# A nanobody against an Acinetobacter type IV pilin

The starting design is a 126-residue nanobody that sits mainly on the strands of a type IV pilin from an unclassified Acinetobacter.

Target sequence: MKKSQLRAAQNDLVALSLVFENYYQRNLSYPNVDYADTNALIASTAFPQWSPSKKEIFEFSSAKVNAGKGYELLATAKSSSNLNGCILKITNTNTRTATTSCEGKTSW

Starting nanobody: QVQLVESGGGLVQAGDSLRLSCAASGRTSDLKTVAWFRQAPGKEREFVAAISLFLGITYYADSVRGRFTISKDNAKNTVNLRMNSLKSEDTAIYYCAAEEIFRLPDEIEPENFDYWGQGTQVTVSS

Folding the sequences together gives this model.
């Protein structure tokens, strides 16, 4: 159960990273704004094809880095889930890190 | 540029409480992580507590968990560290640091922070 939820969130983050890379190809910059939650990401016209597979377990967000020269994408387990405290992160340099609440692994 | 100014340090007795504040000014809208570090004489700077300004998530060093509370005051644009049940081993210069990157706990090291305050002395006598 937890492994499949983690894998789904990881796949959602990778899909989002590819959408950000496509954005870069068209704009010569990553988005120079923060998206604080999943609804903000889904509502953005910049990312028309992305949505998470398991919205009830993880909240998704993105943080701009260096005025649009980079990004951080986050999947944060909701406090009501059995993964409370788990945060998954992927960056524009493909660094993939996690909190220990993601079943003890600090990278993925 | 971002400037950080710590305040609230002082001399207290063991068992007392103290509140440190970190006031941020300048281009603060891009800050993602604020952390408190401390340095005792002859020791390396060590992590105390951190807060994500982006998501509001807090982290604590094991030595202070349950005694210290980090919080954000949006009205005053400050990050506060309430220190309860102080011990002599808490004696140190306390530094506020900030970074434009969302830092996970394992990424909270002094080398990863771009902005630093000048420090405020906390002295706990027995």
């Amino acid at each position: 159960m937890k492994k499949s939820q983690l894998r789904a969130a990881q796949n959602d983050l990778v899909a989002l990273s590819l959408v950000f890379e496509n954005y870069y190809q068209r704009n010569l910059s990553y988005p120079n704004v923060d998206y604080a939650d999943t609804n903000a990401l889904i509502a953005s016209t910049a990312f028309p094809q992305w949505s998470p597979s398991k919205k009830e377990i993880f909240e998704f967000s993105s943080a701009k880095v260096n005025a649009g020269k980079g990004y951080e994408l986050l999947a944060t387990a909701k406090s009501s889930s059995n993964l409370n405290g788990c945060i998954l992160k992927i960056t524009n340099t493909n660094t993939r890190t996690a909190t220990t609440s993601c079943e003890g692994k600090t990278s993925w | 540029q971002v400037q950080l100014v710590e305040s609230g340090g002082g001399l207290v007795q063991a068992g007392d409480s103290l509140r440190l504040s970190c006031a941020a000014s300048g281009r603060t809208s891009d800050l993602k992580t604020v952390a408190w570090f401390r340095q005792a004489p002859g020791k390396e700077r060590e992590f105390v507590a951190a807060i994500s300004l982006f998501l509001g998530i807090t982290y604590y060093a094991d030595s202070v968990r349950g005694r210290f509370t980090i919080s954000k005051d949006n009205a005053k644009n400050t990050v506060n560290l309430r220190m309860n049940s102080l011990k002599s081993e808490d004696t140190a210069i306390y530094y506020c640091a900030a970074e434009e990157i969302f830092r996970l706990p394992d990424e909270i090291e002094p080398e990863n922070f771009d902005y630093w305050g000048q420090g405020t002395q906390v002295t706990v006598s027995s």

Numbering runs sequentially along each chain, with no antibody scheme applied. All structures and binding effects here are computed rather than measured.

In CDR1, Asp30 and Lys32 form salt bridges with target Lys64 and Asp34, respectively. In CDR2, Phe54 covers target Asp34, Ala36, Ser61 through Ala63 and Leu74, while Ile57 rests on target Ile87. In CDR3, Ile101 lies against target Val65 and Glu72, and Phe102 touches target Leu74 and Ile87 while its backbone hydrogen-bonds to target Glu72 and Lys89. Further along, Leu104 meets target Ile87, Thr97 and Ala98, and Glu107 pairs with target Lys89.

Each candidate is built on and compared with the template, the best design up to that point. All replacements are in the nanobody.

## CDR2 and CDR3 on the pilin strands

The first candidate carries F54A and I57H, and predicted binding is reduced. Ala54 makes no stable contact where the phenyl ring covered a broad patch. His57 keeps target Ile87 and adds Thr76, but this probably cannot make up for the uncovered surface.

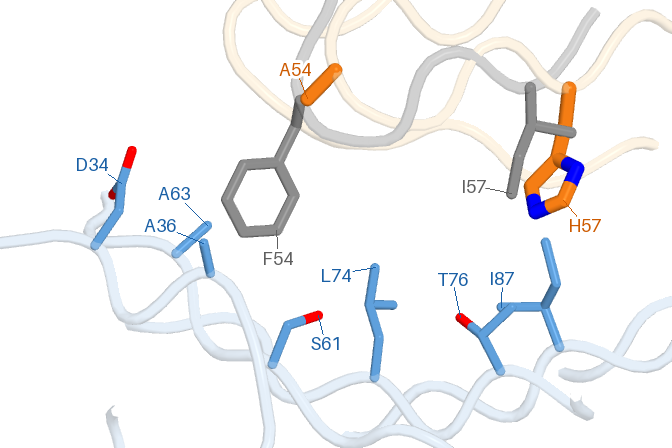
F54A and I57H near target Ala63, Leu74, Thr76 and Ile87, with old side chains in gray, new ones in orange and target residues in blue. Throughout, dashed lines are the polar contacts of just the one model drawn; only those that persist from model to model count as bonds in the text.

With F102K and L104P, predicted binding is greatly reduced. The nanobody has no reliable placement, so new contacts cannot be read. A charge replaces the ring on target Leu74, and proline removes the leucine's reach toward target Ile87 while constraining the loop; either could be responsible.

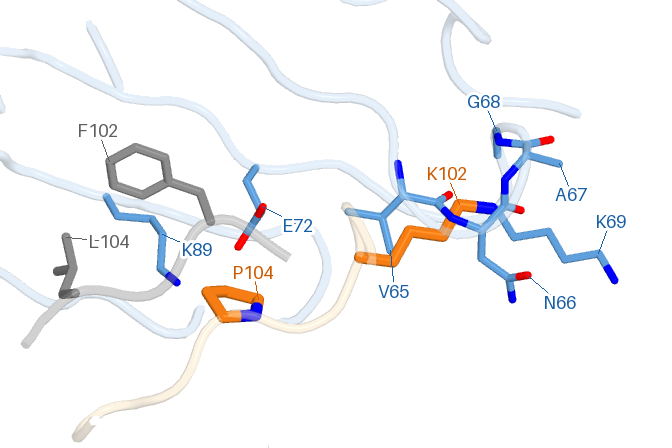
L104P and F102K, laid onto the template's pose, with target Val65, Glu72 and Lys89.

Y59F together with I101H improves predicted binding. Tyr59 only grazed target Ile87, whereas Phe59 settles against it, plausibly because a ring without a hydroxyl better suits that nonpolar side chain. His101 keeps the isoleucine's partners, target Val65 and Glu72. Elsewhere, nanobody Lys32 gains a hydrogen bond to the target Lys64 backbone, and nanobody Arg103 comes close to the similarly charged target Lys89. Both replacements enter the template.

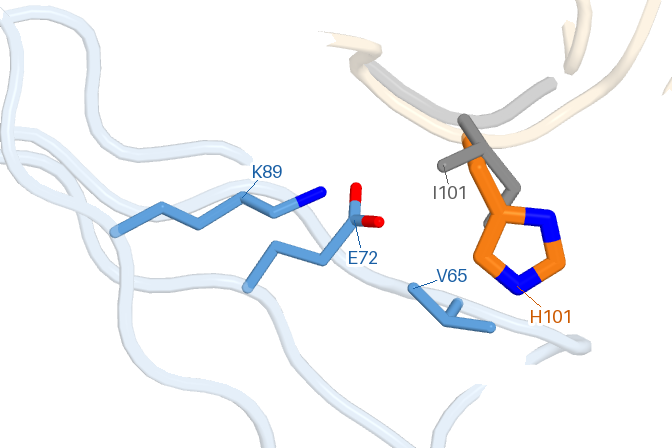
I101H beside target Val65, Glu72 and Lys89.

The next candidate combines I57R, F59Y and H101Y, and predicted binding is sharply reduced. Arg57 and the restored Tyr59 only brush target Ile87, where both predecessors made firm contact. Tyr101 still meets target Val65 and Glu72, so the loss of nonpolar cover on Ile87 is the more visible explanation.

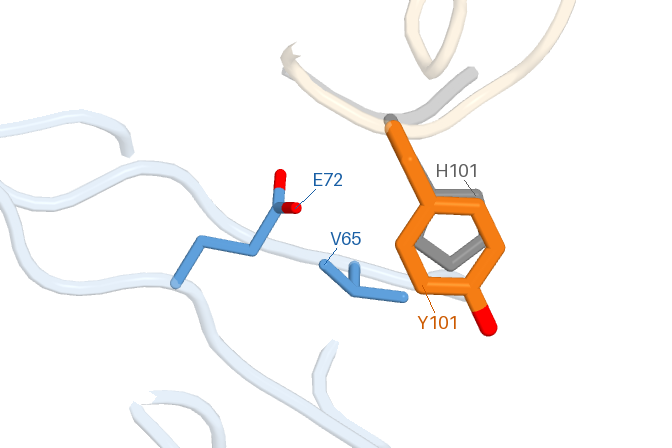
H101Y with target Val65 and Glu72.

## Nanobody positions 54 and 102 around target Leu74

Pairing F54Y with F102K greatly reduces predicted binding, and no dependable pose emerges. Both original rings lie against target Leu74. Adding a hydroxyl to one and exchanging the other for a charged chain may bring polar groups into a place that cannot satisfy them.

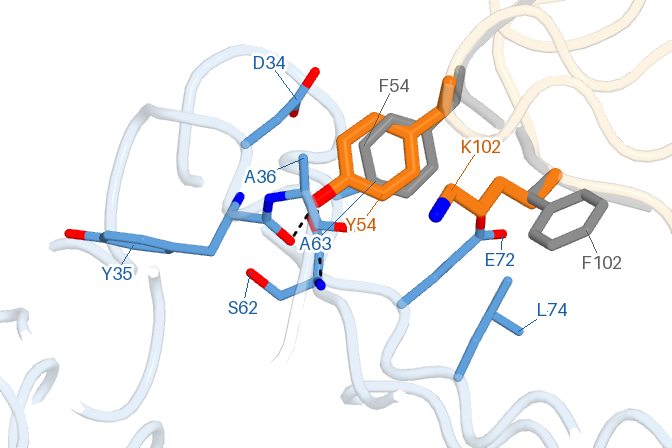
F54Y and F102K near target Asp34, Ala63, Glu72 and Leu74.

For F54R with D106E, predicted binding is again much reduced. Arg54 trades the ring's extensive packing for a hydrogen bond to target Ser61, and nanobody Lys32 loses its salt bridge to target Asp34. Glu106 touches target Thr106 just as the aspartate did, which points to the arginine as the likelier cause.

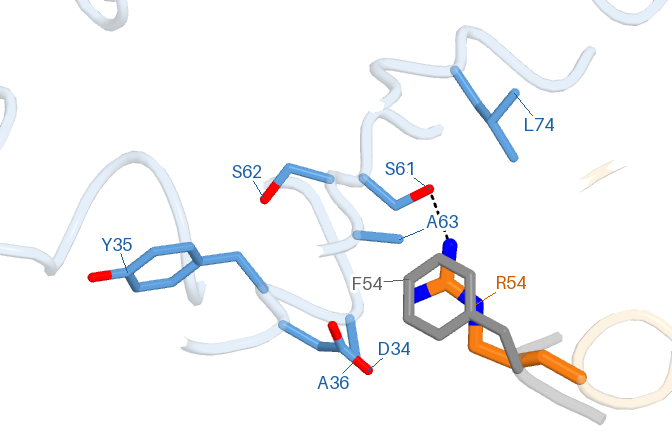
F54R among target Asp34, Ser61, Ala63 and Leu74.

F102Y and L104E leave predicted binding strongly reduced, with the nanobody's position uncertain. Glutamate brings a charge to the spot where leucine lay on target Ile87 and Ala98, and tyrosine adds a hydroxyl to the ring next to target Leu74. Both could be costly to shield from water.

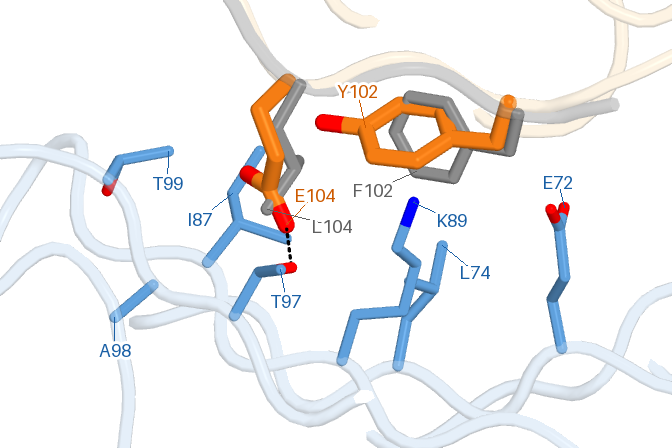
L104E and F102Y near target Leu74, Ile87, Thr97 and Ala98.

A candidate with H101Y, F102H and P105N also shows greatly reduced predicted binding, despite new hydrogen bonds. Tyr101 bonds to target Asn92, His102 to target Glu72, and Asn105 to the target Ala98 backbone. However, the pose shifts, position 102 leaves target Leu74, and nanobody Lys32 loses target Asp34 and Ala63. The new polar contacts seem not to repay what is displaced.

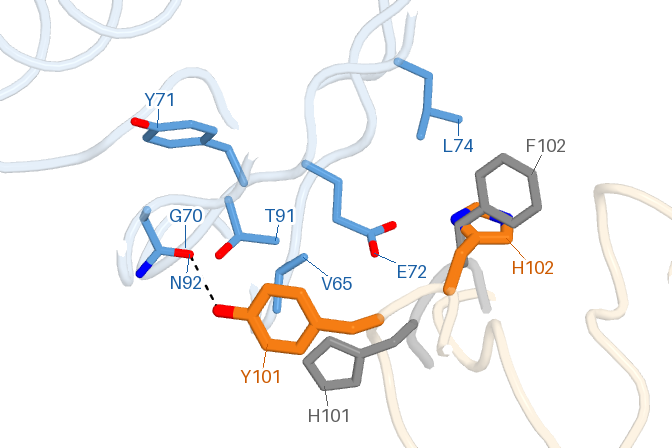
H101Y and F102H with target Val65, Glu72, Leu74 and Asn92.

When F59I accompanies F102Y, predicted binding is heavily reduced and the model cannot settle on an arrangement. Isoleucine may be too short to reach target Ile87 as Phe59 does. Both candidates containing Tyr102 lose their pose, which casts suspicion on its hydroxyl, although neither tests it alone.

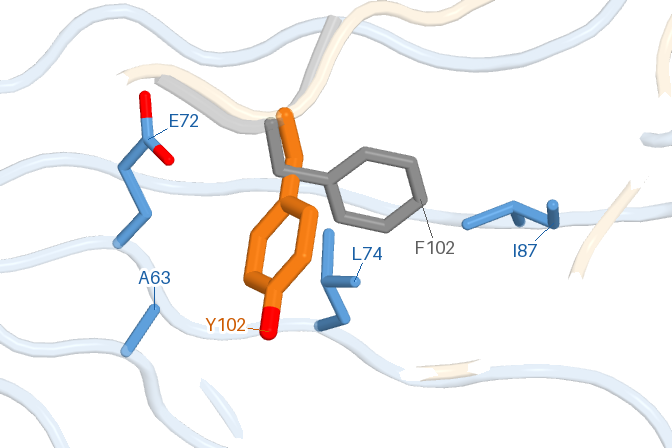
F102Y near target Ala63, Glu72, Leu74 and Ile87.

## The patch around target Asp34 and Ala63

D30Y, F54K and F59Y together greatly reduce predicted binding. No trustworthy pose remains to show which matters most. Tyr30 cannot form the salt bridge with target Lys64, Lys54 puts a charge where a ring covered target Ala63 and Leu74, and Tyr59 restores a residue that met target Ile87 only lightly.

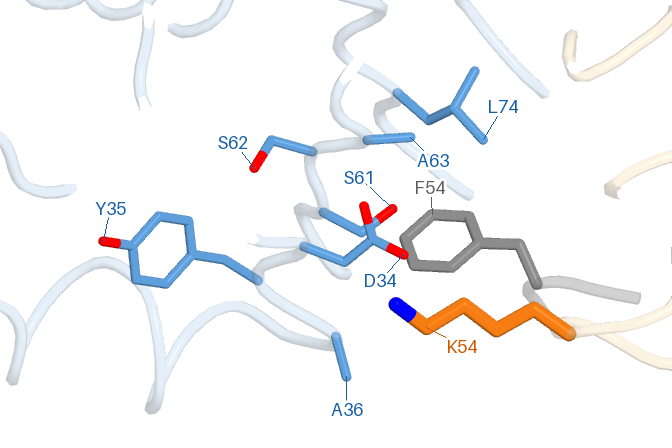
F54K with target Asp34, Ser61, Ala63 and Leu74.

With K32R, F54R and H101I, predicted binding is severely reduced, again without a well-defined complex. Arg32 keeps the charge but may not reproduce the lysine's fit between target Asp34 and the Lys64 backbone. Ile101 was tolerated in the starting design, whereas Arg54 has already appeared in a much poorer candidate and is a stronger suspect.

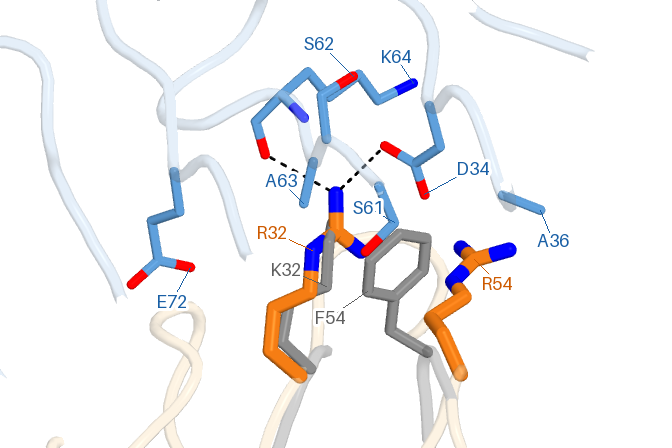
F54R and K32R near target Asp34, Ala63 and Lys64.

The replacements F54M and L55F reduce predicted binding. Met54 retains only target Asp34 and Ala63 from the ring's footprint. Phe55 presses on target Ser61 and Leu74, which Leu55 merely skimmed, but moving the aromatic ring one position along does not make an equivalent interface.

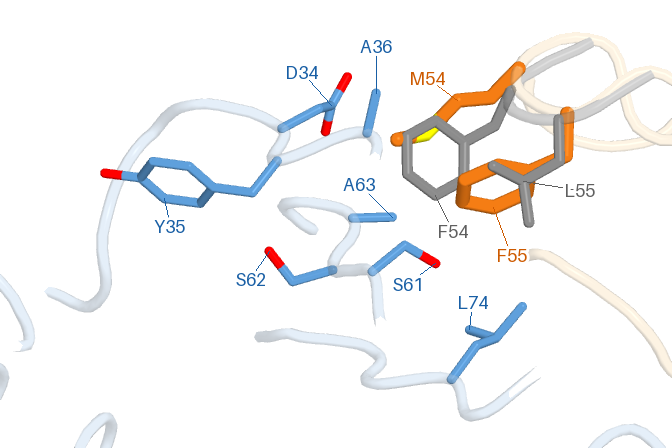
F54M and L55F with target Asp34, Ser61, Ala63 and Leu74.

For F54I with F102P, predicted binding is improved. Ile54 touches the same target residues as Met54 did, so a broad footprint there is evidently not essential. Pro102 lies against target Ala63, Glu72 and Leu74 and keeps the backbone hydrogen bond to target Lys89; having no amide hydrogen, it gives up the one to Glu72.

Nanobody Leu55 gains target Ile87 and nanobody Leu104 gains target Lys89 and Thr99, while a few contacts lapse, including that of nanobody Ile57 with Ile87. Compact, conformationally restricted side chains may let the loops seat better, although the two effects cannot be separated. This candidate becomes the template.

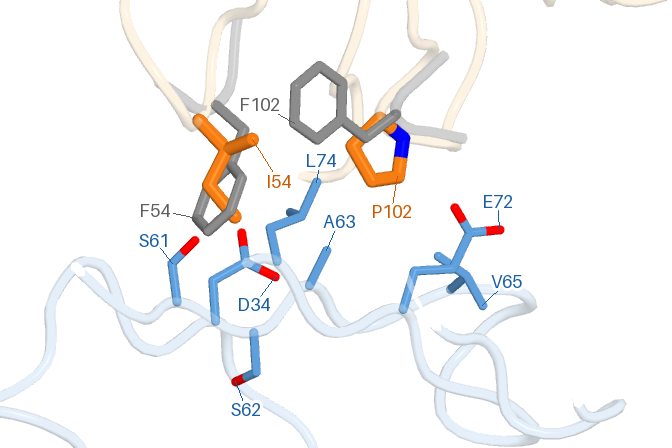
F54I and F102P with target Asp34, Ala63, Glu72 and Leu74.

## CDR3 around target Glu72 and Lys89

Combining E99D, R103H and D114R improves predicted binding. Nanobody positions 99 and 114 make no lasting target contact before or after, so contacts do not explain any part they play. Largely neutral His103 sits at the edge of target Lys89, plausibly relieving the arginine's repulsion, and nanobody Glu100 gains a hydrogen bond to the target Asn66 backbone. All three replacements are carried forward.

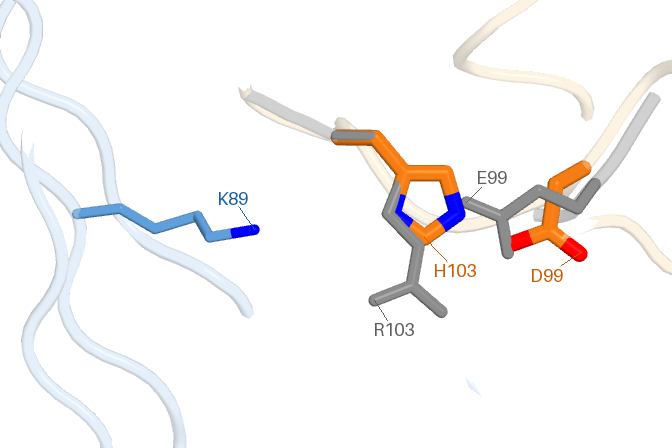
R103H and E99D, shown with target Lys89.

E100H and P102S result in reduced predicted binding. His100 loses the bond to target Asn66 and only grazes target Glu72. Ser102 hydrogen-bonds to Glu72, including through its backbone, but gives up the proline's packing on target Ala63 and Leu74. As with His102, polar bonds appear to be a poor exchange for that nonpolar contact.

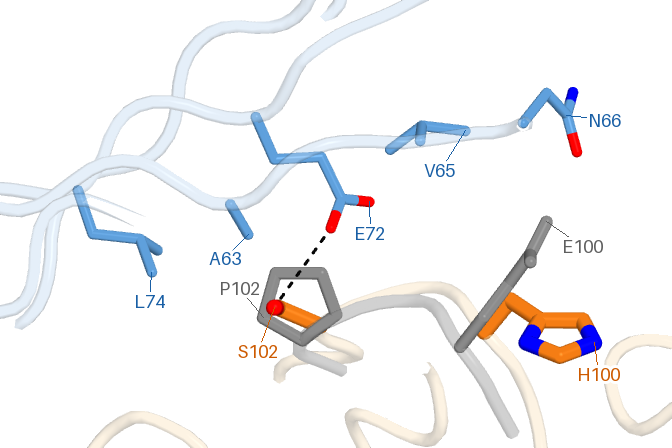
P102S and E100H near target Ala63, Asn66, Glu72 and Leu74.

With P105I and E107D, predicted binding is greatly reduced and the pose becomes unreliable. Pro105 rests on target Thr99 and probably helps shape the loop, while the shorter Asp107 may not reach target Lys89 as the glutamate does. Either replacement could account for the loss.

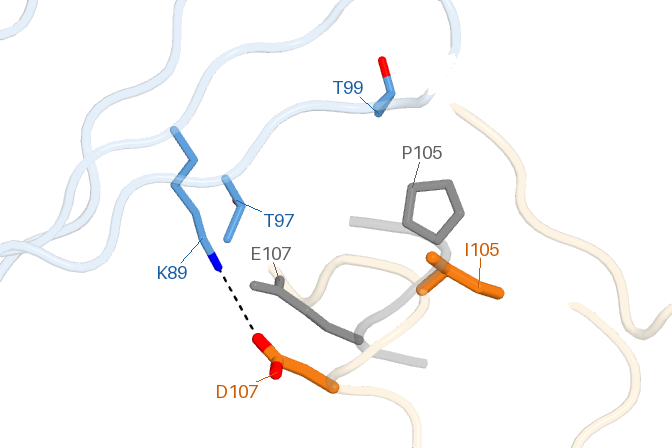
E107D and P105I with target Lys89, Thr97 and Thr99.

## The resulting complex

The best design carries F54I, Y59F, E99D, I101H, F102P, R103H and D114R. Its predicted binding is greatly improved over the start, and its interface is modelled with confidence, with nanobody Ile57 once more on target Ile87.

Final nanobody: QVQLVESGGGLVQAGDSLRLSCAASGRTSDLKTVAWFRQAPGKEREFVAAISLILGITFYADSVRGRFTISKDNAKNTVNLRMNSLKSEDTAIYYCAADEHPHLPDEIEPENFRYWGQGTQVTVSS

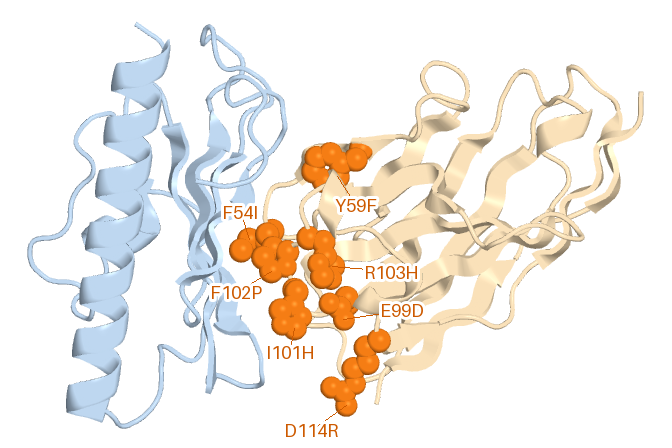
The whole final complex, with the target in pale blue, the nanobody in pale orange and side chains that differ from the start as orange spheres.

## What the pilin wants from a binder

The predictions favor nonpolar cover over target Ala63, Leu74 and Ile87. Nanobody positions 54 and 102 do best as isoleucine and proline together, with a pair of phenylalanines also workable. Leu55, Ile57, Phe59 and Leu104 surround target Ile87, His101 lies on target Val65 and Glu72, and Pro105 meets target Thr99.

Around this core, the favored design keeps specific polar pairs: nanobody Asp30 with target Lys64, nanobody Lys32 with target Asp34, nanobody Glu107 with target Lys89, and nanobody Glu100 with the target Asn66 backbone. At nanobody position 103, near Lys89, a largely neutral side chain appears preferable to a positive one.

The predictions argue against charged or polar side chains at nanobody positions 54 and 102, charge at 57 or 104, and a hydroxyl at 59, even where new hydrogen bonds form. They also suggest caution in replacing Pro105 or shortening Glu107. Because every candidate changes several residues, these preferences are inferred from combinations.